# Mutating a minibinder against a Phytophthora effector

The target is a WY-domain RXLR effector from the plant pathogen Phytophthora.

Target sequence: MFHSLRVVKAGGKLNRNPEFIQWLQYVMKYRAKRGEFRFKDDTILDLLRKTKPEAELVTLFQSVRRVADMKIIADNLQVHMVLSSASSHRLVNDAWLKAGESPQQVYKILSLAGDSLDNNPLFIQWLRYIKLL

Starting 92-residue minibinder: SDLKDLVKTAIPILKEQAAKNEKLRQVVEAFAKLFEGGFSEKQFEEFVAVLKKMKNGEKLIARARKIYNSGADRELKYLKFAALVFRVIQSQ

The site combines a helical surface, including Tyr107, Phe123, Ile124, Trp126, Leu127 and Ile130, with a loop around Gly114 to Leu117. Every residue numbered above 100 here is the target's, and all others are the binder's.

All structures, and all verdicts on whether binding rises, falls or holds, come from computation rather than measurement. Each trial mutates the best design so far, called the parent, and is compared with it.

## Trial 1: K80R

Lys80, in binder helix 5, only grazes the target's Asn120. What happens when it becomes arginine?

Prediction: The modelled interaction stays about the same, and the parent is kept. Arg80 forms a salt bridge with Asp118, but Arg87 loses its hydrogen bond to the Gly114 backbone, so gain and loss may cancel.

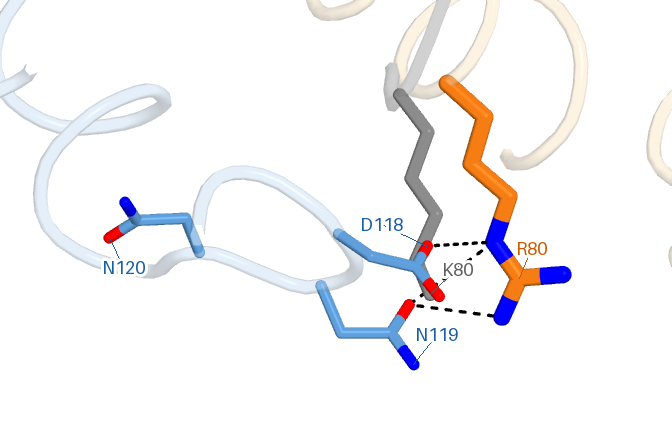
K80R near target Asp118, Asn119 and Asn120, with the old side chain gray, the new one orange and target residues blue. These views use one predicted model apiece and draw its polar contacts as dashes; the text goes by what most predictions agree on, which may be fewer bonds.

## Trial 2: R63L

Arg63, in helix 4, lies against the target's Asp115 and forms a salt bridge with it. How does leucine compare?

Prediction: The predicted effect is neutral, so the parent stays. Leu63 makes no lasting target contact. The bridge seems dispensable, perhaps because the binder's Lys59 also pairs with Asp115.

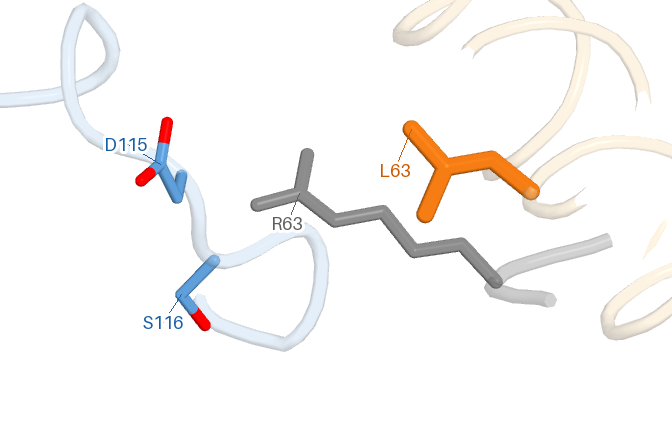
R63L near target Asp115 and Ser116.

## Trial 3: K80R and R87Q

Lys80 brushes Asn120, while Arg87, also in helix 5, rests on Asp115 and hydrogen-bonds to the target backbone at Gly114 and Asp115. What do arginine at 80 and glutamine at 87 do together?

Prediction: This design is predicted to bind more tightly and becomes the parent. Arg80 lies against Asp118 in a salt bridge. Gln87 keeps the Gly114 bond and touches Leu117. Since K80R alone was neutral, R87Q probably matters, though it may need its partner.

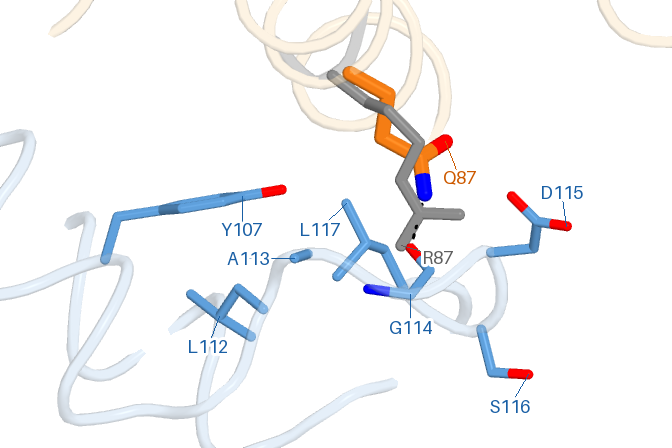
R87Q beside the target loop, including Gly114, Asp115 and Leu117.

## Trial 4: A83G

Ala83, in helix 5, nestles against the target's Leu117 and Phe123. What follows from changing it to glycine?

Prediction: The modelled interaction gets weaker, and the mutation is dropped. No reliable binding arrangement emerges. Glycine removes a methyl group from a hydrophobic contact and tends to loosen helices, and either could be responsible.

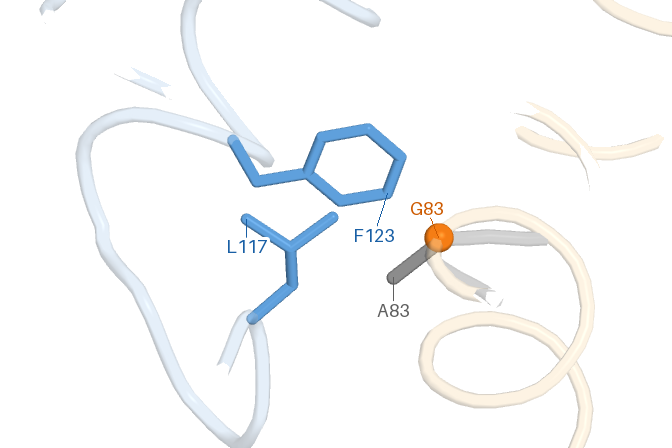
A83G near target Leu117 and Phe123.

## Trial 5: R80L

Arg80 sits against the target's Asp118 and pairs with its charge. How does leucine fare there?

Prediction: The variant is expected to be a much weaker binder and is discarded. Its placement on the target is uncertain. Leucine offers neither charge nor hydrogen bonds, which suggests this spot prefers a long, basic side chain.

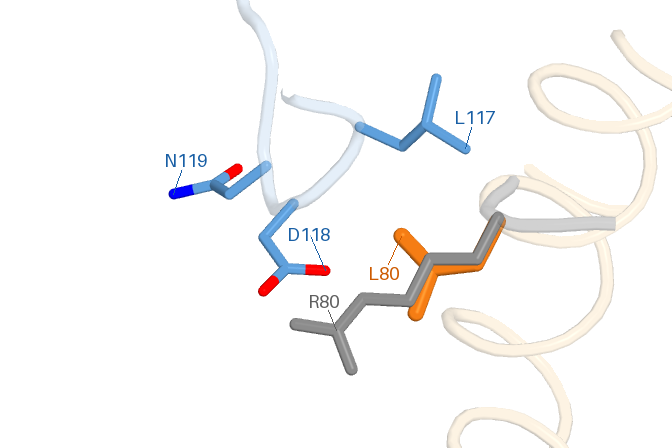
R80L near target Leu117, Asp118 and Asn119.

## Trial 6: T9V

Thr9, in helix 1, makes only glancing contact with the target's Ile130 and Lys131. What does the similarly shaped but nonpolar valine do?

Prediction: Predicted binding hardly changes, and the parent stands. Val9 settles against both residues and Gln90 gains a hydrogen bond to Tyr107. However, Arg80 no longer lies snugly against Asp118 and Phe86 leaves Tyr107, possibly offsetting the gains.

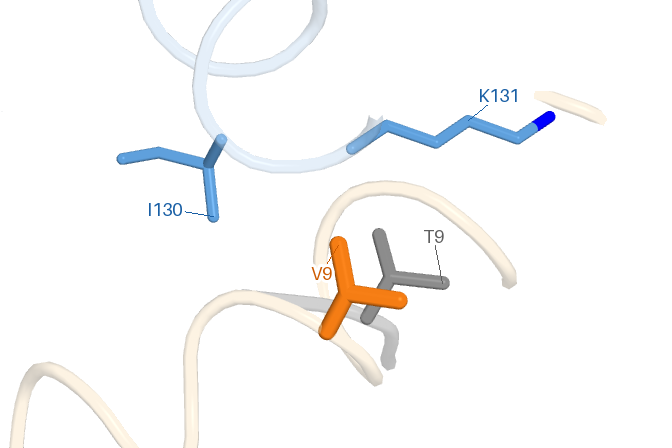
T9V near target Ile130 and Lys131.

## Trial 7: Q87T

Gln87 hydrogen-bonds to the target's Gly114 backbone and touches Leu117. What is the effect of the shorter threonine?

Prediction: The modelled interaction holds roughly steady, so Gln87 stays. Thr87 just skims Asp115 and Leu117, while Leu6 gains contact with Arg128. The backbone bond is apparently not essential.

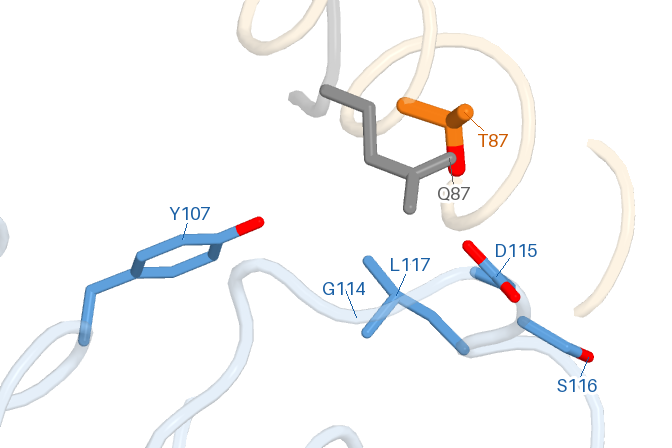
Q87T beside target Gly114, Asp115, Ser116 and Leu117.

## Trial 8: L6I

Leu6, in helix 1, leans on the target's Leu127 and Lys131. How does its isomer, isoleucine, perform?

Prediction: The predicted effect is strongly negative, and Leu6 is retained. The complex cannot be modelled with confidence. Isoleucine is just as hydrophobic but branches closer to the backbone, so shape probably matters here.

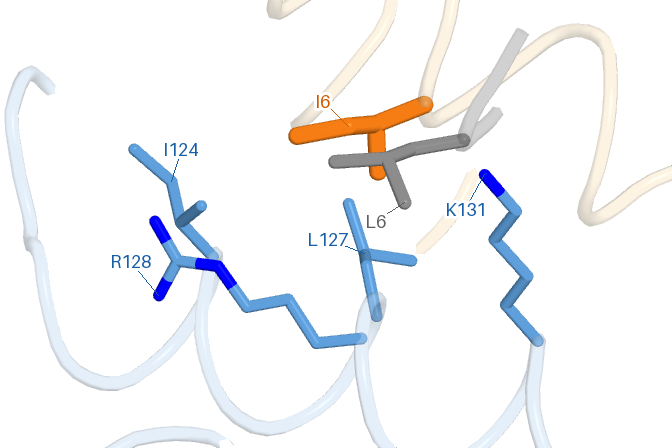
L6I near target Ile124, Leu127, Arg128 and Lys131.

## Trial 9: L6E

The same Leu6 meets target Leu127 and the positively charged Lys131. What happens with glutamate?

Prediction: The design is predicted to bind far more weakly and is set aside. Again, no dependable arrangement appears. Any attraction to Lys131 seems unable to make up for losing leucine's nonpolar fit against Leu127.

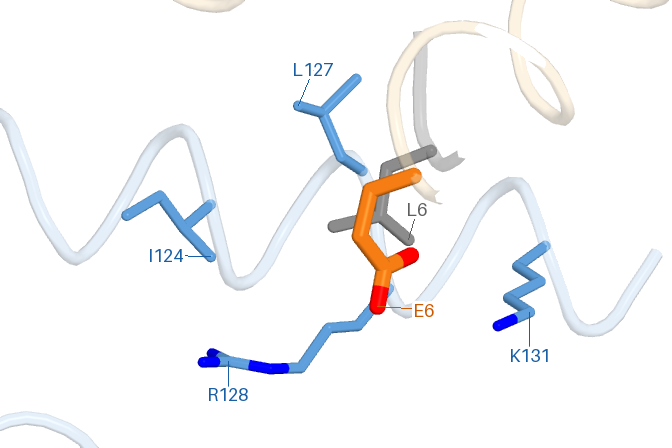
L6E near target Ile124, Leu127, Arg128 and Lys131.

## Trial 10: L76E and Y78L

In helix 5, Leu76 lightly brushes the target's Asn119, and Tyr78 has no regular target contact. What comes of glutamate at 76 with leucine at 78?

Prediction: The modelled interaction gets much weaker, and neither mutation is kept. The binder's position becomes uncertain. The sparse original contacts do not explain this, and the blame cannot be divided from this trial.

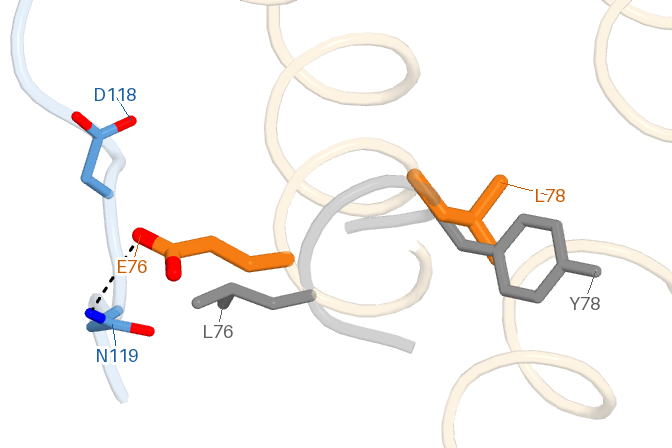
L76E and Y78L, with target Asp118 and Asn119.

## Trial 11: F86M

Phe86, in helix 5, lies against the target's aromatic Tyr107 and Trp126. How does methionine compare?

Prediction: This variant is expected to be a much stronger binder and becomes the parent. Met86 contacts Tyr107, Trp126 and also Phe123. A flexible, sulfur-containing chain may fit among these rings better than a rigid ring does. Elsewhere, Gln17 meets Gln104, and Arg63 and Leu84 reach Leu117 as Ala83 leaves it.

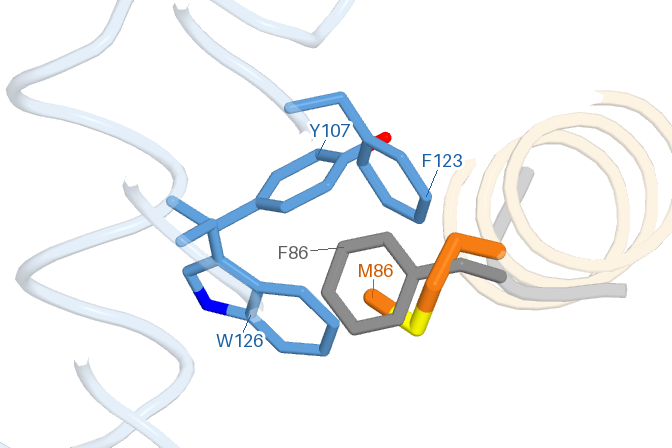
F86M among target Tyr107, Phe123 and Trp126.

## Trial 12: R80F and L84F

Arg80 now hydrogen-bonds to the backbone of the target's Leu117, and Leu84, a helical turn away, touches that residue. What if both become phenylalanine?

Prediction: The predicted effect is sharply negative, so the parent remains. Phe80 and Ile67 touch Leu117, but Phe84 and Arg63 do not, and Leu76 leaves Asn119. Losing arginine's polar contact may hurt, as R80L suggests, but either mutation could contribute.

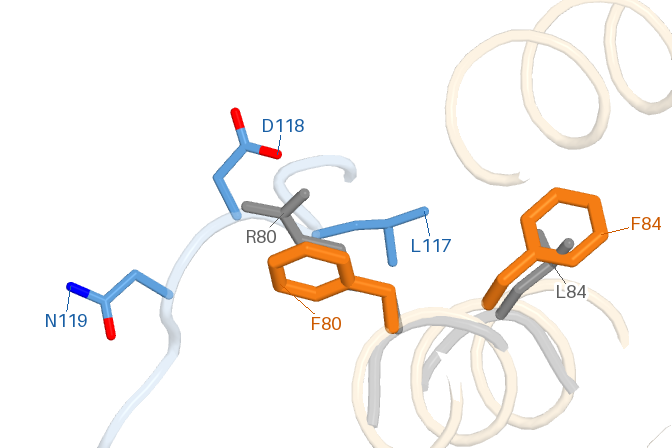
R80F and L84F near target Leu117, Asp118 and Asn119.

## Trial 13: R63Y

Arg63 touches the target's Leu117 and Asp115, forming a salt bridge with the latter. What does tyrosine do in its place?

Prediction: Expected binding is about the same, and the parent is unchanged. Tyr63 keeps only the Leu117 contact, and Gln87 loses a hydrogen bond to the Ser116 backbone. As with R63L, the salt bridge appears optional.

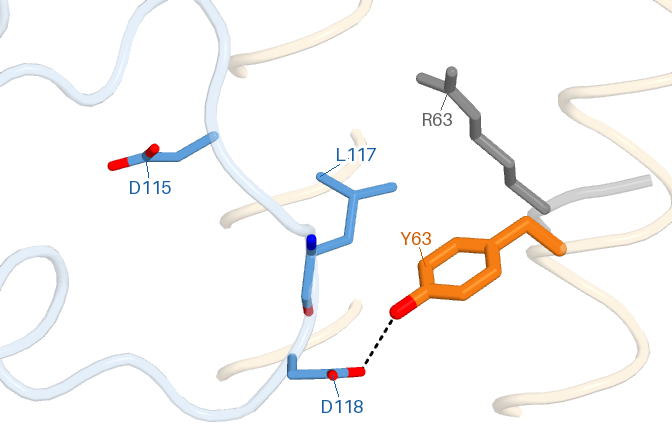
R63Y near target Asp115, Leu117 and Asp118.

## Trial 14: L76E

In this parent, Leu76 rests against the target's Asn119. How does glutamate fare as a lone mutation?

Prediction: The design is predicted to bind more weakly and is not adopted. Glu76 has no sustained target contact. Its negative charge may be unwelcome near Asp118, which could also explain part of trial 10.

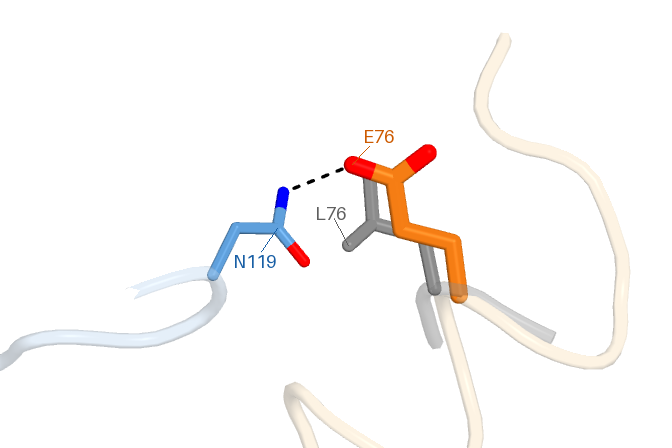
L76E near target Asn119.

## Trial 15: L84I

Leu84 touches the target's Leu117. What is the effect of isoleucine here?

Prediction: The modelled interaction gets weaker, so Leu84 stays. Ile84 loses touch with the target. Ala83 regains Leu117, but Arg63 leaves it, Leu76 leaves Asn119, and Gln87 loses its Ser116 bond. The altered branching may shift how the binder meets the whole loop.

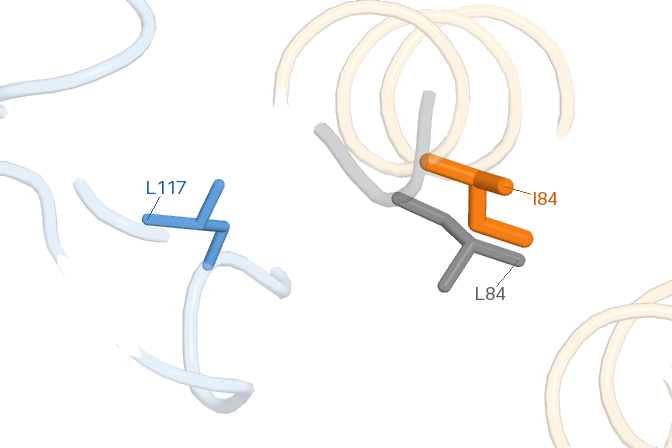
L84I near target Leu117.

## Trial 16: R63V and L84R

Arg63 engages the target's Asp115 and Leu117, and Leu84 also meets Leu117. What follows from valine at 63 with arginine at 84?

Prediction: The pair is expected to give a much weaker binder and is rejected. Arg84 forms a salt bridge with Asp118, while Val63 makes no consistent contact. Ala83 regains Leu117, but the Leu76–Asn119 contact and Gln87–Ser116 bond disappear. Earlier tolerance at 63 casts suspicion on L84R, though neither mutation is tested alone.

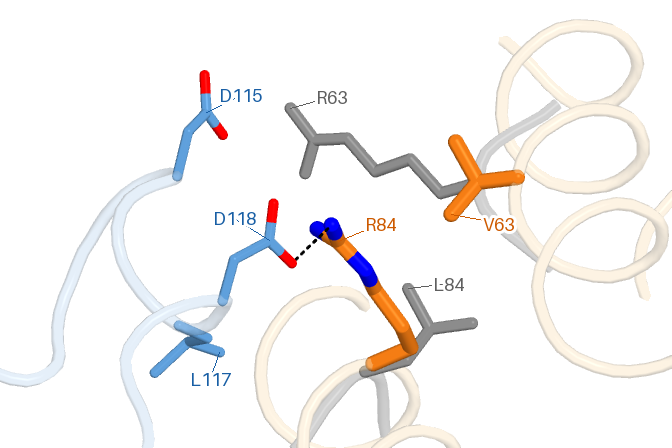
R63V and L84R near target Asp115, Leu117 and Asp118.

## Trial 17: I13Q

Ile13, in helix 1, sits against the target's Pro103 and Ile130. How does the polar glutamine compare?

Prediction: The predicted effect is positive, and this design becomes the parent. Gln13 touches the same residues. Leu79 gains Asn120, while Arg63 and Leu84 leave Leu117 and Leu76 leaves Asn119. These contacts do not clearly explain the gain.

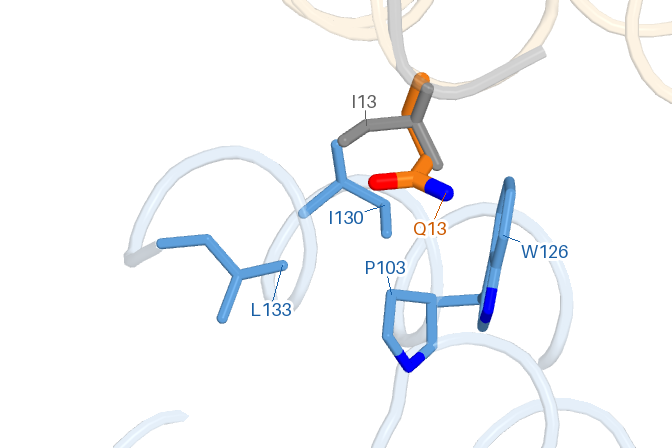
I13Q near target Pro103, Trp126, Ile130 and Leu133.

## Trial 18: K33R and I89V

Neither Lys33, in helix 2, nor Ile89, in helix 5, is in regular contact with the target. What do arginine at 33 and valine at 89 change?

Prediction: The modelled interaction gets far weaker, and the parent is kept. Neither new residue engages the target, and Thr9 loses contact with Lys131. That hardly accounts for so large a drop, so an effect on the binder's own structure is possible.

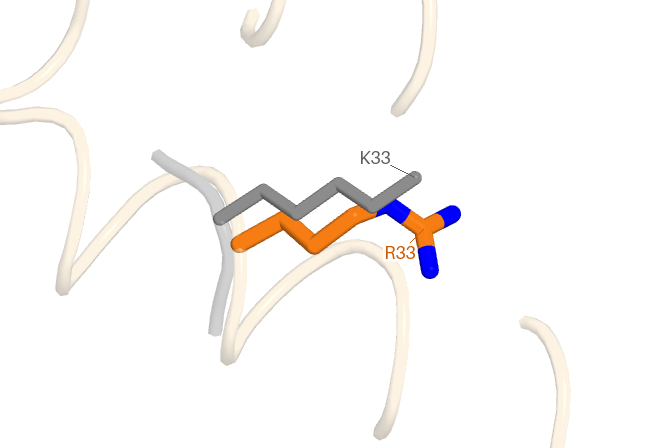
K33R, with no target residue close enough to be drawn.

## Trial 19: L3V

Leu3, early in helix 1, lies against the target's Ile124. What happens with the smaller valine?

Prediction: Predicted binding is essentially unchanged, so Leu3 stays. Val3 no longer reaches Ile124, but Leu6 picks up Arg128, which may compensate.

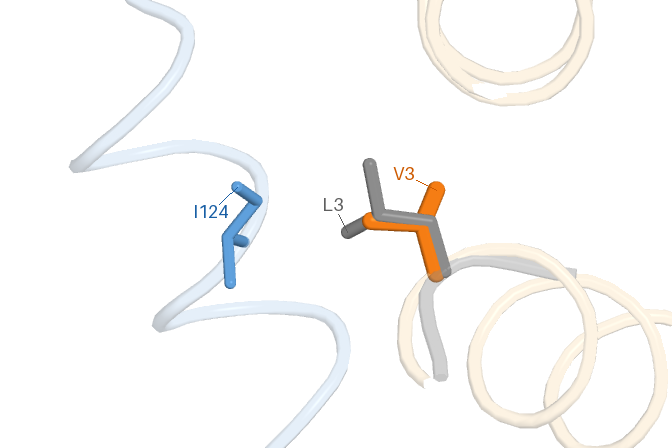
L3V near target Ile124.

## The final design

The best design comes from trial 17 and carries I13Q, K80R, F86M and R87Q. It is predicted to bind far more tightly than the starting design, with a confidently modelled interface.

Final sequence: SDLKDLVKTAIPQLKEQAAKNEKLRQVVEAFAKLFEGGFSEKQFEEFVAVLKKMKNGEKLIARARKIYNSGADRELKYLRFAALVMQVIQSQ

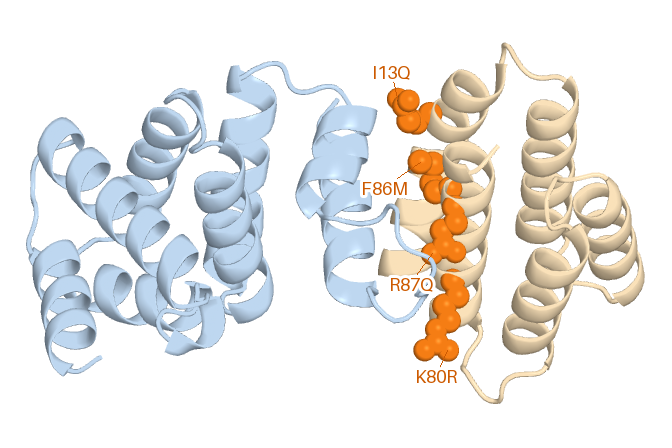
The whole final complex, with the target pale blue, the binder pale orange and side chains that differ from the start as orange spheres.

## What this target wants from a binder

The predictions favor nonpolar side chains of the right shape on the target's helices. From binder helix 5, Leu79, Ala82 and Ala83 cover Phe123, and flexible Met86 fits among Tyr107, Phe123 and Trp126. From helix 1, they favor leucine at 6 against Leu127 and glutamine at 13 against Pro103 and Ile130.

Along the target's loop, they favor arginine at 80 together with an uncharged polar residue at 87, where glutamine bonds to the backbone and threonine does about as well. Leucine is preferred at 76 and 84, although these two and Arg80 make no steady contact in the final model. Positions 3, 9 and 63 tolerate the single changes tried.

The predictions argue against isoleucine or glutamate at 6, glutamate at 76, leucine at 80, glycine at 83 and isoleucine at 84. They also caution against assuming that an extra salt bridge helps, or that conservative mutations away from the interface are harmless.